# Reading the interface between a minibinder and Cas2

The target is Cas2 from Frankia alni, a CRISPR-associated endoribonuclease. The binding site spans a set of strands, where hydrophobic side chains lie beside charged ones, and the neighbouring loops.

Target sequence: MFVVLVYDTAAERNPNALRTCRKYLHWVQRSVFEGELSAAQYRALMTTLRDQLDLTYDSIRVYRTRSPALVETEWLGVPLGNQDSVL

The 73-residue starting minibinder: SPAEEYRRILDSAREEVRRGELSTETAVVKGILYRKMYLDKAGNPSPELIRELTEILEEFLRFIREYRRRYEQ

Predicted structure:
Amino acid sequence: MFVVLVYDTAAERNPNALRTCRKYLHWVQRSVFEGELSAAQYRALMTTLRDQLDLTYDSIRVYRTRSPALVETEWLGVPLGNQDSVL
Amino acid sequence: SPAEEYRRILDSAREEVRRGELSTETAVVKGILYRKMYLDKAGNPSPELIRELTEILEEFLRFIREYRRRYEQ
């Protein structure tokens, strides 16, 4: 599956999140990663991030798709007001 | 050409961001996903095509970072 991951973490947790994401994905810009993952790799990434982050303060958004017209989203942590429904 | 089509899509997204019709996060995701789409359509894209699409995305991401600095911080 092709994945785009965006995170927003406290500064003290950012190095761990960065290191973890770099194991699985390619860095695009600050706090944004992309790449192709298997289902097993995706679950390992999300499990590790859940363990590293404080989900009462940090947030992660993951976009999974085979095409821009069919995008699935998973959310961890503090909800943010992204209201867009169409890519 | 694929590069011209991709640039047109991102130019439209840039205007949607300026009009408040598209969030900067969704715009970034859209730029990344559409670059992937054009590379997949090519099947075996040349190094030049990869470079062109990447340069278009990088220009777009610079716009987004500047927009965030000016209007979201």

All structures and binding effects described here are inferred by computation, not observed in experiments. Each mutant is compared with the baseline, the best design so far, and a mutation is carried forward only where stated.

## E25→A

Binder E25, in helix 2, forms a salt bridge with target R61 and a hydrogen bond with target Y63. What happens when it shrinks to alanine?

The mutation is predicted to diminish binding greatly, and no reliable bound arrangement emerges. The starting design probably depends on these polar links, which a methyl group cannot make.

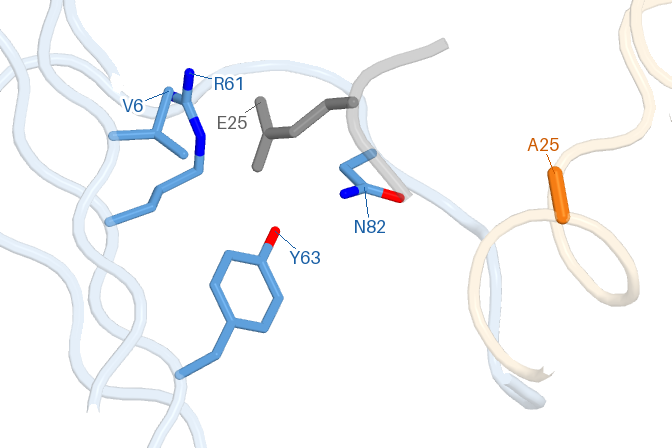
E25→A laid onto the baseline pose near target R61 and Y63, with the old side chain gray, the new one orange and target residues blue. These views use one predicted model apiece and draw its polar contacts as dashes; the text follows the consensus of the predictions, so the two can differ.

## R68→Q

In helix 3, binder R68 only grazes target Q29. How does a neutral glutamine compare?

It is expected to enhance affinity greatly, and this mutant becomes the baseline. Q68 hydrogen-bonds to target Q29 and rests against target R30. Helix 2 gains contacts with target V4, Q29 and V86, while binder E25 loses its salt bridge and hydrogen bond. Removing a positive charge beside target R30 may relieve repulsion.

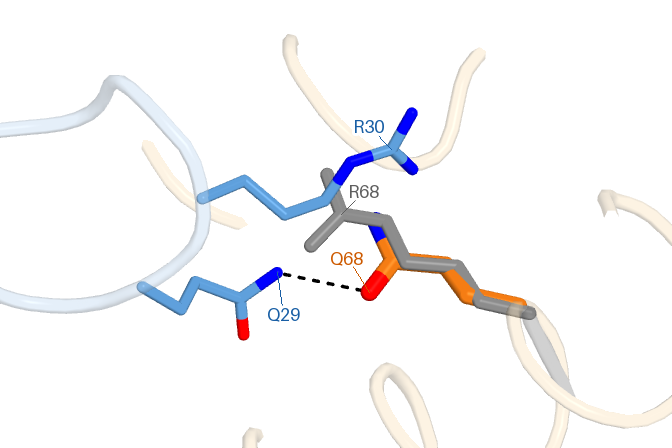
R68→Q near target Q29 and R30, with the old binder laid onto the new pose.

## T26→W

Binder T26, in helix 2, hydrogen-bonds to target N82 and lies against D84 and V86. What does a large tryptophan do here?

Binding is predicted to diminish. W26 reaches target Y63 and binder E25 regains its polar links, but binder L22 and S23 lose contacts with target D84. The ring probably crowds a loop that threonine fits.

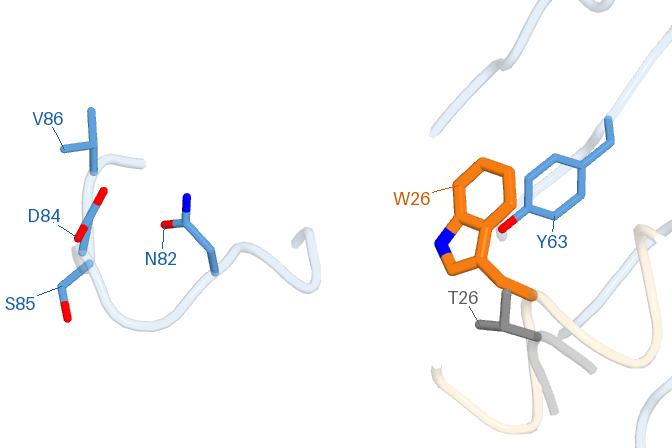
T26→W with target Y63, N82, D84 and V86.

## L33→G

From helix 2, binder L33 nestles among target F2, V4, Y63 and V86. What follows when glycine removes the side chain?

The mutation is expected to reduce affinity sharply, leaving no dependable model of the complex. Glycine likely empties a hydrophobic pocket, and its flexibility may also loosen the helix.

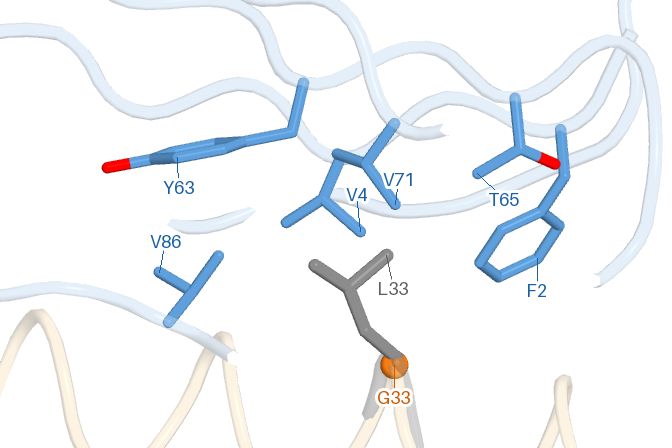
L33→G laid onto the baseline pose among target F2, V4, Y63 and V86.

## T24→S

Binder T24, early in helix 2, brushes target R30. Does it matter that serine lacks its methyl group?

Predicted binding is essentially unchanged. S24 makes no lasting target contact, suggesting that the original touch contributes little.

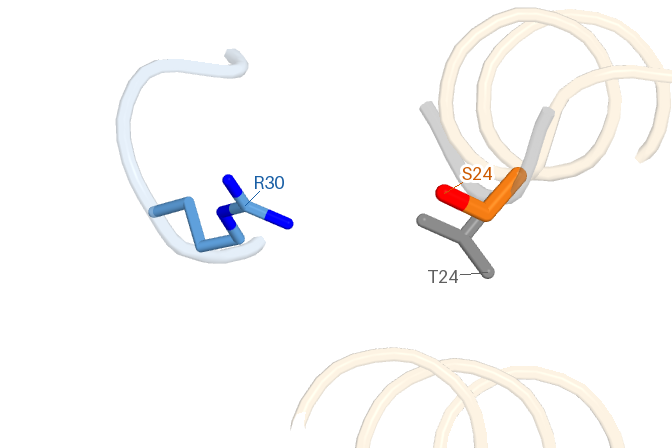
T24→S beside target R30.

## Y34→L

Binder Y34, in helix 2, leans on target L87. How does leucine fare in place of the ring?

Expected affinity stays about level. L34 keeps that contact, although binder S23 loses its backbone hydrogen bond to target D84. A smaller hydrophobic side chain seems sufficient.

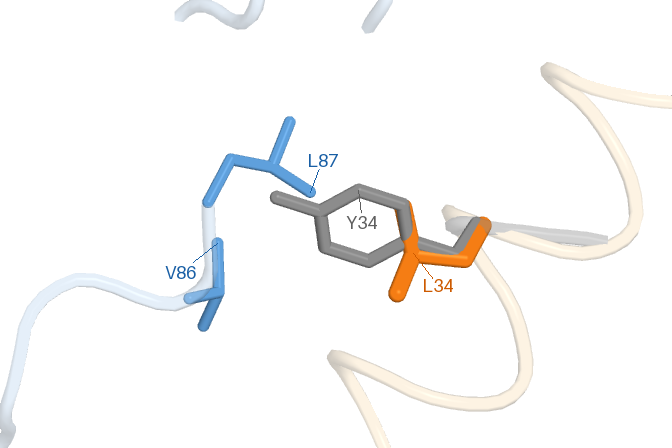
Y34→L with target V86 and L87.

## K36→M

Binder K36, in helix 2, lies along target F2 and forms a salt bridge with target E36. What comes of methionine, similarly long but uncharged?

This mutation is predicted to diminish binding. M36 still touches target F2, so the missing salt bridge is the likely cause.

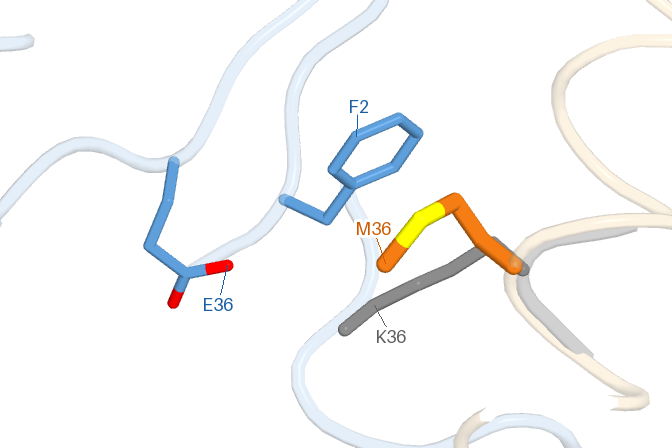
K36→M with target F2 and E36.

## R65→Q

In the baseline, binder R65 of helix 3 makes only glancing contact with target Q29. What does glutamine change?

Little changes in predicted affinity. Q65 skims target V28 and Q29, and the positive charge appears dispensable.

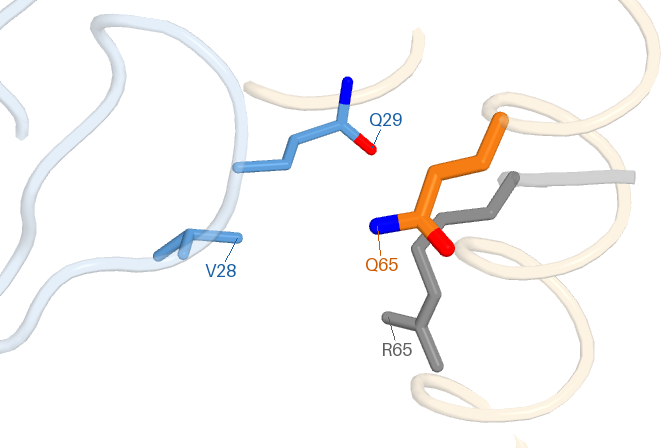
R65→Q near target V28 and Q29.

## Q68→T

Binder Q68 hydrogen-bonds to target Q29 and touches target R30. How does the shorter threonine perform?

Binding is predicted to hold about steady. T68 has no persistent target contact, and binder E25 recovers its links to target R61 and Y63 as some loop contacts lapse. The earlier gain may therefore owe more to losing arginine than to glutamine's hydrogen bond.

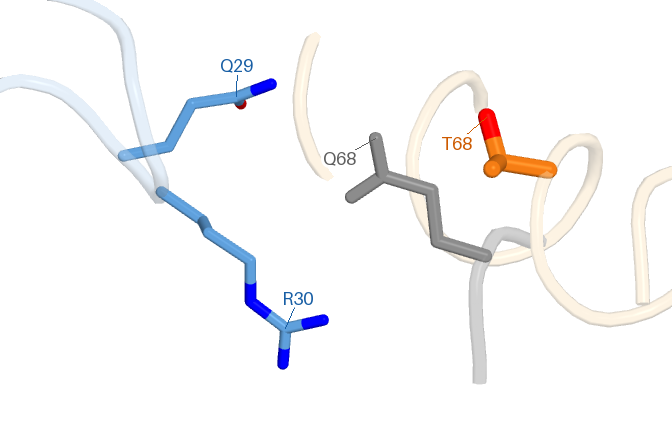
Q68→T near target Q29 and R30.

## K36→V

Binder K36 offers its hydrocarbon stem to target F2 and its charged tip to target E36. What about a short, branched valine?

Valine is expected to reduce affinity. It keeps the F2 contact, but the salt bridge goes and binder L33 parts from target V86. As with methionine, hydrophobic contact alone seems insufficient.

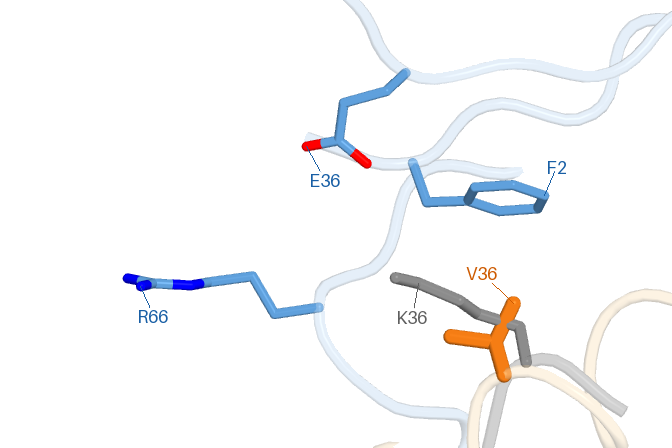
K36→V with target F2, E36 and R66.

## M37→H

Binder M37, in helix 2, rests on target L87 in the baseline. What is the effect of a more polar histidine?

Modelled binding is much the same. H37 meets target P68 instead. Elsewhere, binder E25 regains its salt bridge to target R61 while binder E72 loses one to target R30, among other shifts that may cancel out.

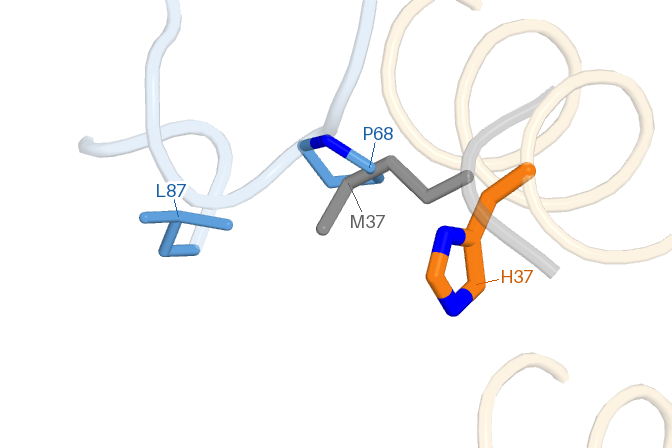
M37→H with target P68 and L87.

## I32→F

Binder I32, in helix 2, sits among target F2, V4, V28 and E34. How does the site respond to the larger phenylalanine?

The swap is predicted to diminish binding. The binder adopts a different pose, with F32 against target P68. The rigid ring probably cannot fit where isoleucine does.

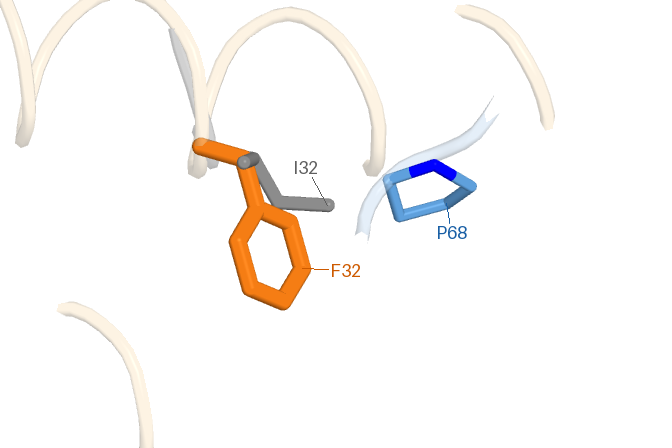
I32→F near target P68, with the old binder laid onto the new pose.

## K30→I

Binder K30, in helix 2, contacts the hydrophobic target V86. What happens with isoleucine opposite that valine?

Affinity is expected to fall steeply, and the binder finds no well-defined placement. The lone contact does not explain this, though lysine's flexibility or charge may matter.

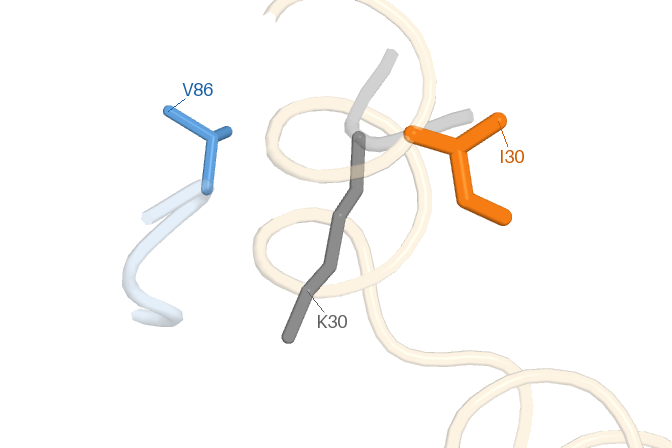
K30→I laid onto the baseline pose beside target V86.

## V28→G

The binder's own V28, in helix 2, presses against target Q29. How does glycine do in its place?

It is predicted to diminish binding severely, with no convincing docked structure. Lost packing and a less stable helix could both contribute.

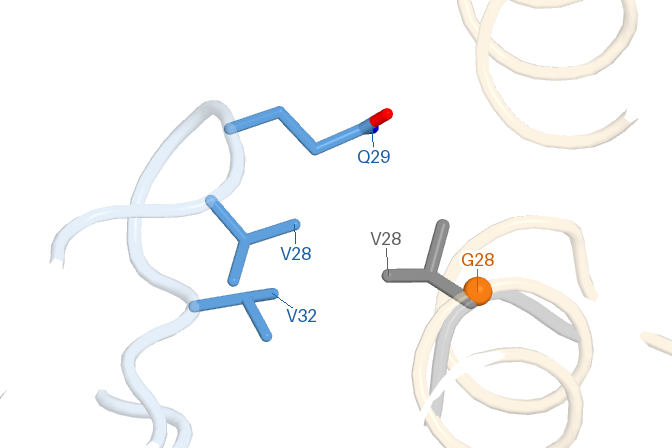
Binder V28→G laid onto the baseline pose near target V28, Q29 and V32.

## K30→W

Binder K30 meets target V86 with a slender, charged side chain. What does a broad tryptophan bring?

The mutation is expected to reduce affinity, though less than isoleucine does. W30 still touches target V86, but binder T26 and V29 lose it, and T26 also loses its hydrogen bond to target N82. Both replacements suggest that this loop prefers flexible lysine to stiffer hydrophobic groups.

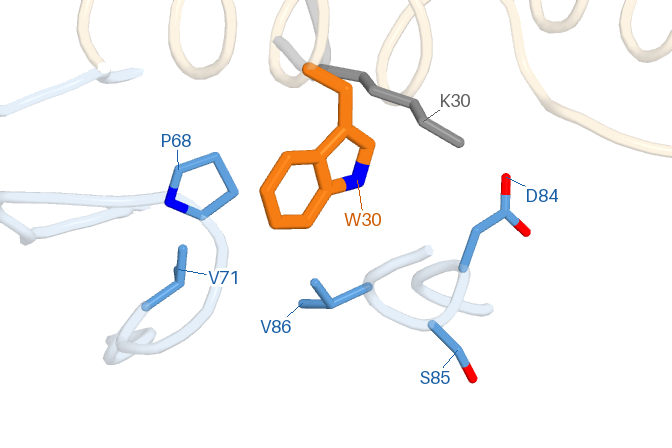
K30→W with target P68, V71, D84, S85 and V86.

## L57→Y

Binder L57, in helix 3, has no sustained contact with the target. Does tyrosine make a difference?

It is predicted to boost binding, and the mutation is kept. Y57 only just reaches target V28, too faint a contact to explain the gain.

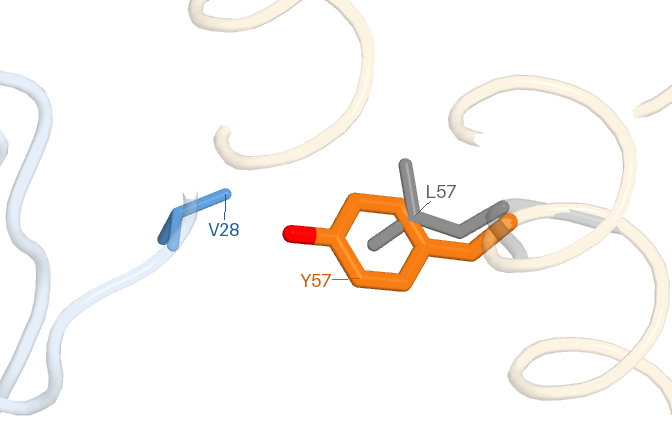
L57→Y near target V28.

## The resulting design

The best design carries R68→Q and L57→Y, which together are expected to enhance affinity greatly over the start.

Its sequence: SPAEEYRRILDSAREEVRRGELSTETAVVKGILYRKMYLDKAGNPSPELIRELTEIYEEFLRFIREYQRRYEQ

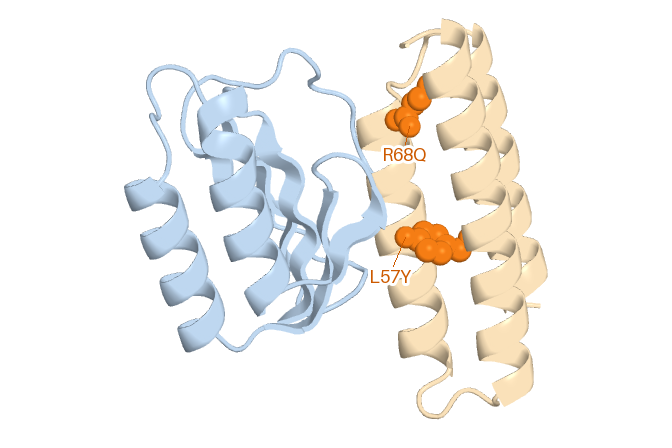
The final complex, with the target pale blue, the binder pale orange and the side chains from R68→Q and L57→Y as orange spheres.

## What this target wants from a binder

The predictions favor a hydrophobic face on binder helix 2, with V28, V29, I32 and L33 against the target's strands. They disfavor glycine at 28 or 33 and phenylalanine at 32.

Around that face, they favor a small polar residue at binder position 26 and lysine at 30, both facing the loop that holds target V86. Binder position 36 does best with lysine, which serves both target F2 and E36. Binder E25 also appears worth keeping, although it is tested only in the starting design and its contacts come and go.

Binder positions 24, 34, 37 and 65 tolerate the replacements tried. On helix 3, the predictions favor tyrosine at 57 and a neutral polar side chain at 68, avoiding an arginine next to target R30.